User: What surface does this minibinder cover on its target, a bacterial Eco29kI family restriction endonuclease?

Target: MLRHDAEKLPPAEVFPGAGIYAIYYRGKLPLYGPLVAANAKRWRFPIYVGKATPPGGRKGKHFADEAPLTSSVYKRLQEHAESISQTKDLNLDDFRCRHLFVDEIWISLAESLLIDITQPVWNCVLDGFGNHPVGKQRSEGQRPTWDTLHPGREWARDLSANRLTPSDLISRVTEHLREFFAHPPDMDALLPR

Starting binder: MLSPSQRGIRRAEARGLRYLARKYRGMLSPREVRRLHARIFKEVLLRVLKAFGLDELYEEVRR

In silico complex, binder last:
Amino acid sequence: MLRHDAEKLPPAEVFPGAGIYAIYYRGKLPLYGPLVAANAKRWRFPIYVGKATPPGGRKGKHFADEAPLTSSVYKRLQEHAESISQTKDLNLDDFRCRHLFVDEIWISLAESLLIDITQPVWNCVLDGFGNHPVGKQRSEGQRPTWDTLHPGREWARDLSANRLTPSDLISRVTEHLREFFAHPPDMDALLPR
Amino acid sequence: MLSPSQRGIRRAEARGLRYLARKYRGMLSPREVRRLHARIFKEVLLRVLKAFGLDELYEEVRR
């Protein structure tokens, strides 16, 4: 049984509210093996952390549970599920999510806390997972590294190829995960108690 | 040496302070921002750790 109510991505029921969320992976891609191993018993270490904030002109009148559905945590999670479903190599059923409703003034702090603590590879190594389409008119710009490693999103296919190749990105992800999860017993890292 | 997660908490503390300073520029003094940050950082940290299943860190910070 999952602890802390990790849910399917996207969650089964629609809900309003602003805050932060985490997306977790437990699939079969060898690239993410260290992450999957760390999550084997519990969904602990996210692959991605994000936020949903109310529209910018509403300072001071928002509590997290009052955000409209179009700017809610649920809507962001739904968009991310769509992005994952469009890829050639990721399976949506391998993902779960959690969220926390947070007052508008603390959303960025809470997001930064979770990112800094858990170092999610889709925040720290790859970029662009959370991006929206650039609209009808194609613009200059390189395909995000996320879309380079996990191709499928139509709008990203039309962008110029990234300078970094899939092999480059595999190396960067592999090193990040190795460094974050490889902790031999280390007496020097202990804090006094 | 601190673990990656412990280093992350220290980075988050510093980043949170800079964020609050930018957000409240012109509304709160630097001293008021530091006081606000000090008052709420641990509460927000504990809520995040609990909500996202980081039990070992939660207990460590709670002490």
């Amino acid at each position: 049984m999952l602890r802390h109510d990790a849910e399917k991505l996207p969650p089964a029921e629609v809900f309003p509210g602003a805050g932060i969320y985490a997306i977790y992976y437990r699939g079969k891609l060898p690239l993410y093996g260290p992450l999957v191993a760390a999550n084997a018993k519990r969904w602990r270490f996210p692959i991605y952390v994000g936020k949903a904030t109310p529209p910018g002109g509403r300072k001071g009148k928002h509590f997290a549970d009052e955000a409209p559905l179009t700017s809610s945590v649920y809507k962001r999670l739904q968009e991310h599920a769509e992005s994952i479903s469009q890829t050639k190599d990721l399976n949506l059923d391998d993902f779960r999510c959690r969220h926390l409703f947070v007052d508008e003034i603390w959303i960025s702090l809470a997001e930064s806390l979770l990112i800094d603590i858990t170092q999610p590879v889709w925040n720290c190594v790859l970029d662009g997972f959370g991006n929206h389409p650039v609209g009808k008119q194609r613009s200059e710009g390189q395909r995000p590294t996320w879309d380079t490693l996990h191709p499928g999103r139509e709008w990203a296919r039309d962008l110029s190829a990234n300078r970094l190749t899939p092999s480059d990105l595999i190396s960067r992800v592999t090193e990040h995960l190795r460094e974050f999860f490889a902790h031999p017993p280390d007496m020097d890292a202990l804090l006094p108690r | 040496m601190l673990s990656p997660s412990q280093r992350g908490i220290r980075r988050a503390e510093a980043r949170g302070l800079r964020y609050l300073a930018r957000k409240y520029r012109g509304m709160l003094s630097p001293r008021e921002v530091r006081r606000l940050h000090a008052r709420i950082f641990k509460e927000v940290l504990l809520r995040v750790l609990k909500a996202f299943g980081l039990d070992e860190l939660y207990e460590e910070v709670r002490r």

Reply: It covers the target's helix from Ile105 to Thr118, neighboring strands around Ile20 and Leu100, and a loop carrying Arg42. The structures here, and every verdict on whether a mutation helps or hurts binding, come from computation rather than measurement.

User: What does P4S/V44F do to the binder?

Reply: Predicted affinity holds about steady, so the parent, the best design so far, stays. Phe44 adds the target's Trp106 to valine's contacts, and Ser4 hydrogen-bonds to the target's Phe180 backbone. Binder Ser5 and Ala12 lose hydrogen bonds, perhaps offsetting those gains.

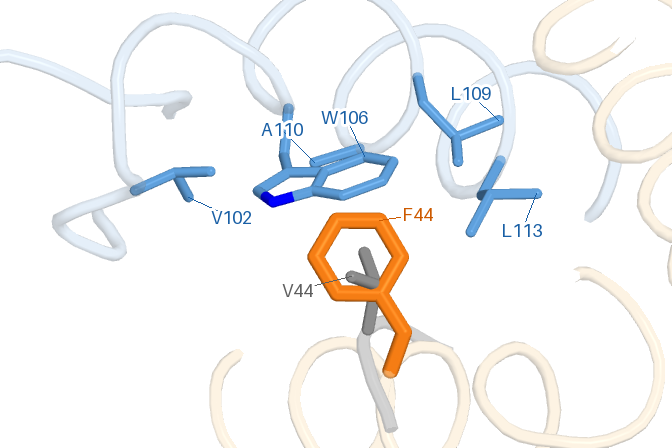
V44F near target Trp106, Leu109 and Leu113, with the old side chain gray, the new one orange and target residues blue. Each close-up shows one of several predicted models, with close polar atoms joined by dashes; the description keeps to bonds found in a majority of the models.

User: And L36W/I40Q?

Reply: Predicted affinity rises, making this the parent. Position 36 has no steady contact either way, and Gln40 rests on the target's Trp106 as isoleucine did, so local contacts don't explain it. The binder shifts, and its Ser5 trades a hydrogen bond to the target's Ile117 backbone for one to Asp116.

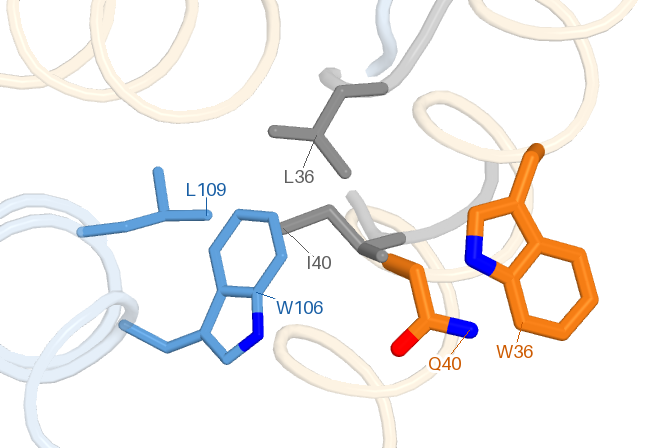
L36W/I40Q with target Trp106 and Leu109.

User: How does A38R/L49A/L54T fare?

Reply: Predicted affinity falls sharply, and the parent stays. All three original residues only grazed the target. Arg38 and Ala49 have no steady partner, while Thr54 meets the target's Arg44. The binder moves and its Ser5 loses Asp116; the leucines may have helped hold it in position.

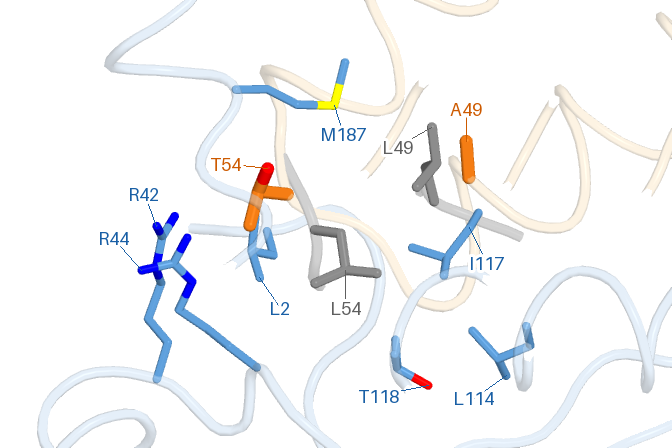
L49A/L54T near target Arg44, Ile117 and Met187.

User: What about H37Q/E56L?

Reply: There is a large fall in predicted affinity, so neither is kept. Glu56 formed salt bridges with the target's Arg42 and Arg44, which uncharged leucine cannot do. In a shifted pose, Leu56 lies against the target's Asp188 and Ala189 instead. Gln37 also loses histidine's light touch on Trp106.

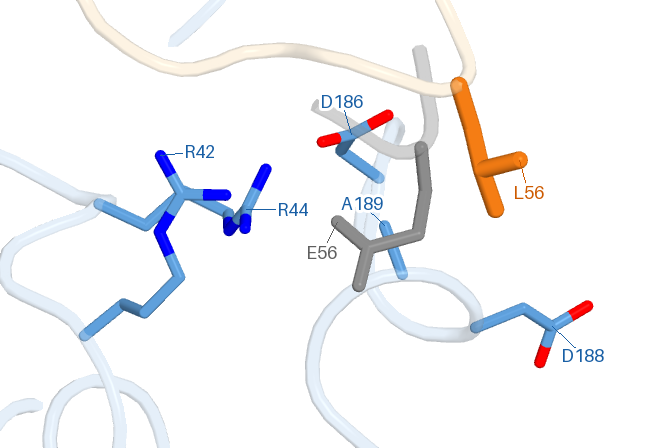
E56L with target Arg42, Arg44, Asp188 and Ala189.

User: What follows from G16M/L54V?

Reply: Predicted affinity falls steeply, leaving the parent in place. Met16 reaches the target's Ile105 and Trp106, and Val54 packs against Ile117 and Met187, where their predecessors made only glancing contacts. However, binder Phe52 loses its backbone hydrogen bond to the target's Arg98, which may outweigh the added packing.

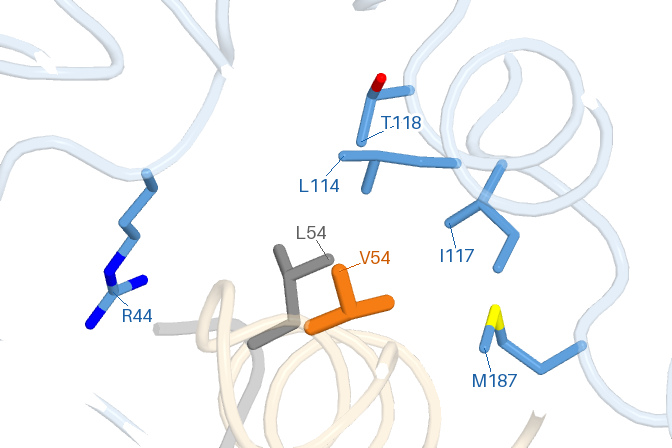
L54V near target Ile117 and Met187.

User: And the step with I9P/L45E?

Reply: It is dropped, as predicted affinity falls a long way. Pro9 keeps the target's Leu113 and Asp116 but loses Ser112, and proline can distort a helix. Glu45 loses the target's Met187 and sets a charge against hydrophobic Leu113. Either could be costly.

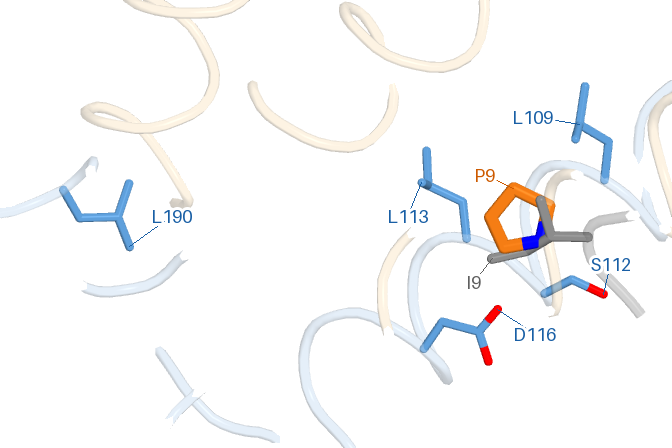
I9P beside target Ser112, Leu113 and Asp116.

User: What happens with K50T/A51Y?

Reply: Predicted affinity falls, so the parent remains. Thr50 touches the target's Met1 but loses the backbone hydrogen bond that Lys50 made to His4. Tyr51 keeps alanine's contact with the target's Leu100 and adds His4, though its ring may be too bulky here.

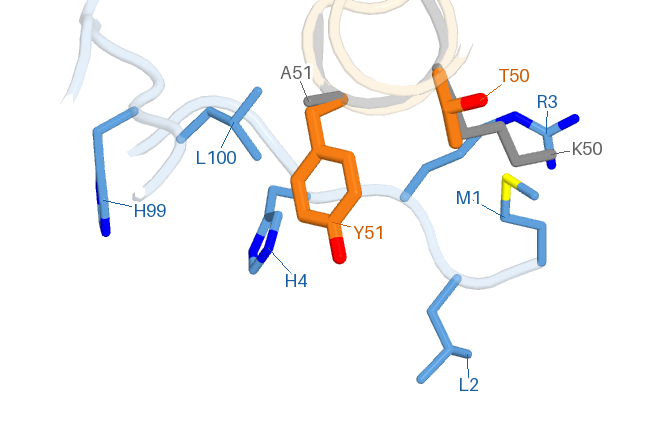
K50T/A51Y with target Met1, His4 and Leu100.

User: How about H37I/Q40F?

Reply: The fall in predicted affinity is large, and both are discarded. Phe40 meets the target's Trp106 as glutamine did, while position 37 drifts from Trp106 toward Pro192. Binder Val44 loses Trp106 too, possibly because the new ring crowds it.

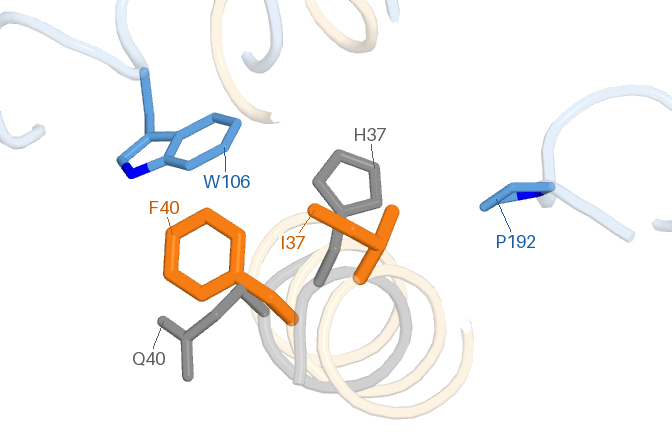
H37I/Q40F with target Trp106 and Pro192.

User: What does I9A/A51L/L54V give?

Reply: Predicted affinity falls heavily, and the parent stays. The binder cannot be placed reliably, so its new contacts are unknown. Alanine trims a side chain that lay across the target's Ser112, Leu113 and Asp116, and Leu51 adds bulk by Leu100, but no mutation can be singled out.

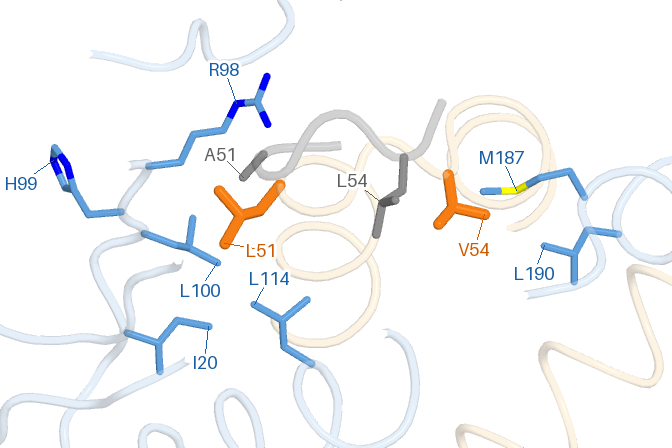
A51L/L54V near target Leu100, Leu114 and Met187.

User: And Q6R/H37L?

Reply: Predicted affinity falls, so the pair is set aside. Like glutamine, Arg6 only brushes the target's Asp116, forming no steady salt bridge. Leu37 sits more firmly on the target's Trp106 than histidine did. These contacts leave the decline unexplained.

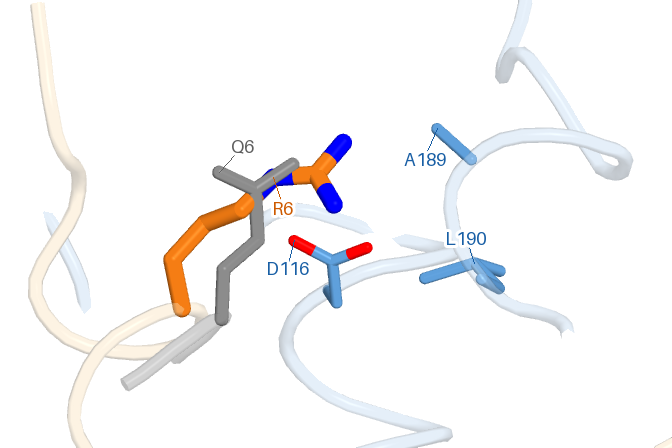
Q6R near target Asp116 and Ala189.

User: Where does L49M/D55K lead?

Reply: To a steep fall in predicted affinity, with the parent unchanged. Met49 makes fuller contact with the target's Met187 and reaches Leu191. Lys55 loses aspartate's salt bridge to the target's Arg42 and may be repelled by it. The binder also shifts, breaking its Ser5 hydrogen bond to Asp116.

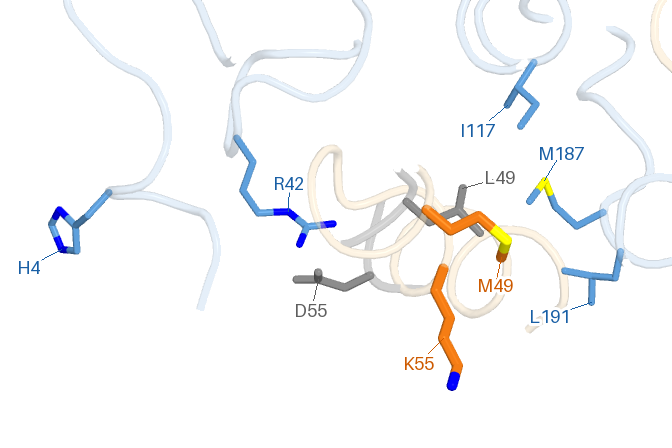
L49M/D55K with target Arg42, Met187 and Leu191.

User: What about S5I/L45Y/K50H?

Reply: Predicted affinity falls far below the parent's, so none is retained. Ile5 lacks serine's hydroxyl for bonding to the target's Asp116 and ends up on Ala189. Tyr45 swaps the target's Met187 for Ile117, and His50 bonds to the Leu2 backbone instead of His4. In this altered pose, binder Ile9 loses its packing on the target helix.

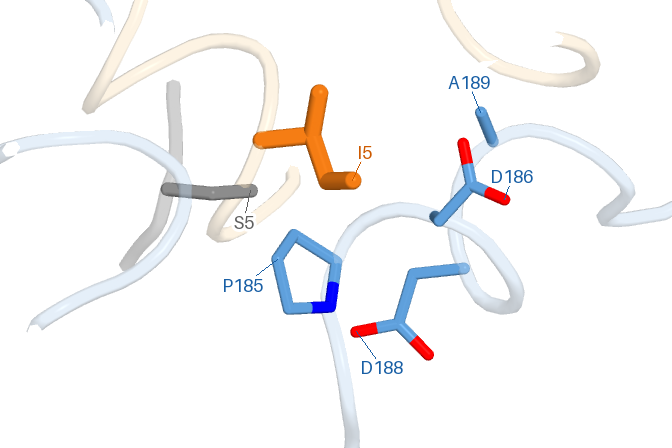
S5I near target Asp188 and Ala189, with the old binder laid onto the new pose.

User: How does S3F/L54M turn out?

Reply: The parent stays, because predicted affinity falls sharply. Ser3 grazed the target's Asp116, whereas Phe3 has no steady partner. Met54 skims the target's Leu114, Ile117 and Thr118 much as leucine did. Binder Ser5 loses its hydrogen bond to Asp116, which may contribute.

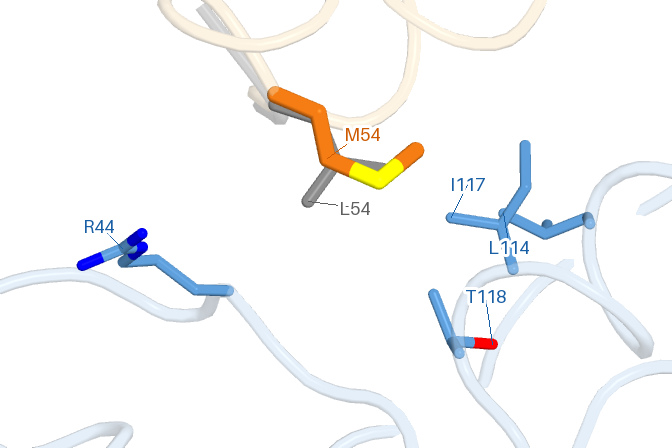
L54M near target Leu114, Ile117 and Thr118.

User: And S5R/L20F?

Reply: Predicted affinity takes a large fall, and both are left behind. Arg5 bonds to the target's Gln119, giving up serine's contacts with Ile115 and Asp116, which suggests it is too long for that spot. Phe20 adds the target's Ile105 to leucine's Trp106 contact, while binder Val44 loses Leu109.

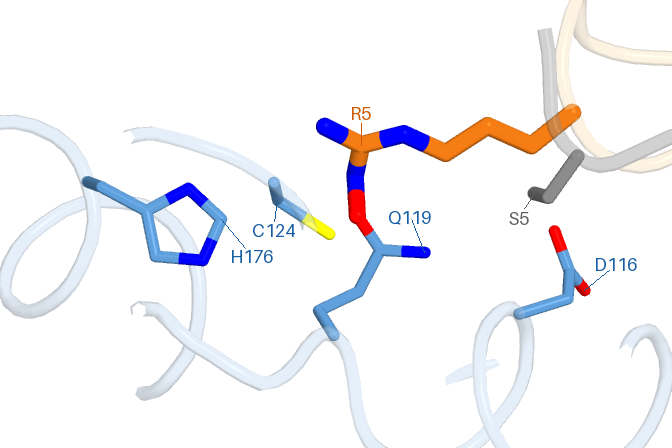
S5R with target Asp116 and Gln119, with the old binder laid onto the new pose.

User: What comes of I9F/R47Y?

Reply: A major fall in predicted affinity keeps the parent in place. Tyr47 preserves arginine's packing on the target's Leu100 and its hydrogen bond to the Phe101 backbone. Phe9 loses isoleucine's seat on the target's Ser112, Leu113 and Asp116, making a poorly fitting ring the likelier cause.

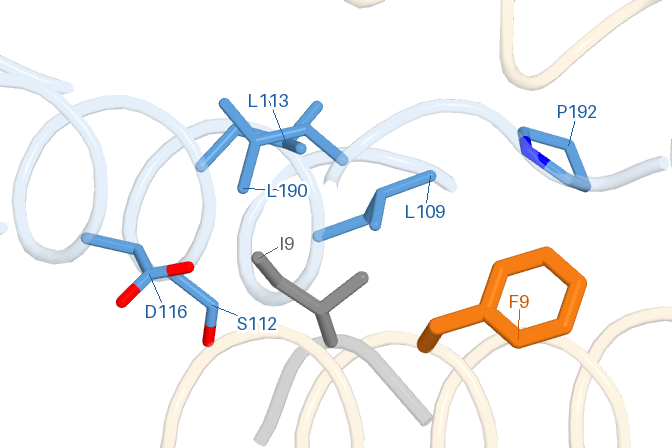
I9F near target Ser112, Leu113 and Asp116.

User: How does Q6R/F41Y compare?

Reply: Predicted affinity rises, and this becomes the parent. Arg6 now forms a salt bridge with the target's Asp116, which glutamine only grazed. Tyr41 loses the target's Leu113 but keeps Leu109, Leu190 and Pro192, and its added hydroxyl allows a hydrogen bond to the Leu190 backbone. Since Q6R accompanied a fall with H37L, its value may depend on context.

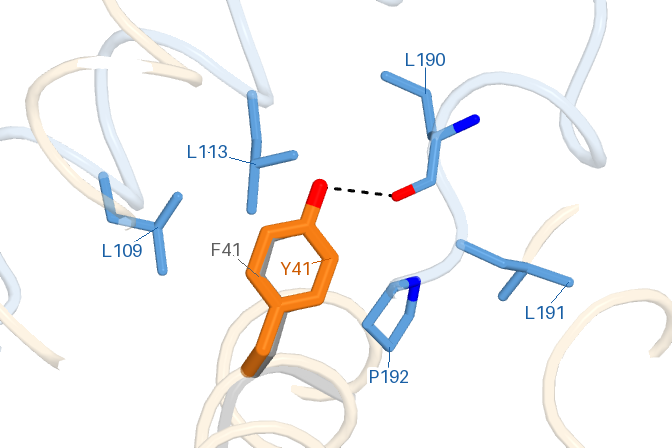
F41Y with target Leu109, Leu190 and Pro192.

User: And E13T/Q40I/D55P?

Reply: Predicted affinity rises, so all three are carried forward. Position 13 has no steady contact before or after, and the restored Ile40 rests on the target's Trp106, as glutamine did. Asp55 had no steady partner in this parent, whereas Pro55 packs against the target's Arg42. Proline suits the start of a helix and may steady the binder's third, whose Leu57 gains the target's Pro185. The credit cannot be divided.

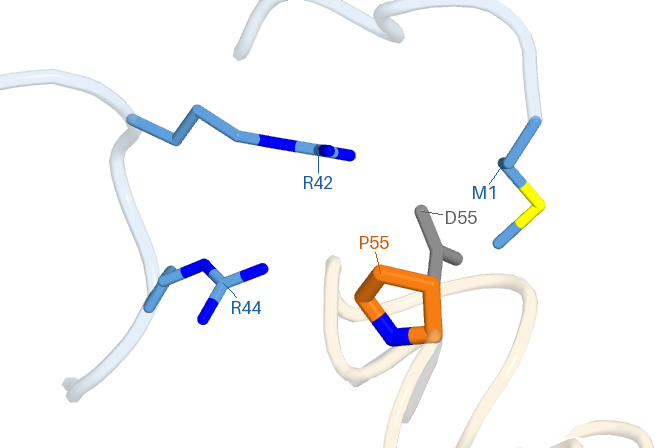
D55P near target Arg42 and Arg44.

User: Which design is best overall?

Reply: This latest one. It carries Q6R/E13T/L36W/F41Y/D55P relative to the start, with far higher predicted affinity and a confidently modelled interface.

Final binder: MLSPSRRGIRRATARGLRYLARKYRGMLSPREVRRWHARIYKEVLLRVLKAFGLPELYEEVRR

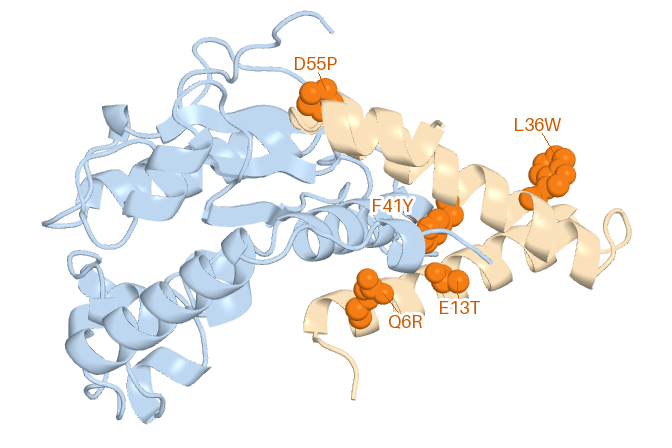
The whole final complex, with the target pale blue, the binder pale orange and side chains that differ from the start as orange spheres.

User: What does this target want from a binder?

Reply: The predictions favor a hydrophobic core with polar anchors around it. Binder Ile9, Val44, Leu45 and Val48 lay aliphatic side chains along the target helix, while Leu20, His37 and Ile40 cover its Trp106. Binder Phe52, never varied, sets an aromatic ring against the target's strands and Leu114, with small Ala51 beside Leu100.

The favored anchors are a small hydroxyl at binder position 5 and a positive charge at 6 for the target's Asp116, tyrosine at 41 for its Leu190 backbone, and an acid at 56 for its Arg44, with proline at 55 against Arg42.

Mutations came in groups, so the warnings are tentative. The predictions argue against bulk at binder position 5, replacing Ile9, His37 or Leu54, a charge at 45, larger residues at 51, lysine at 55, and removing the acid at 56.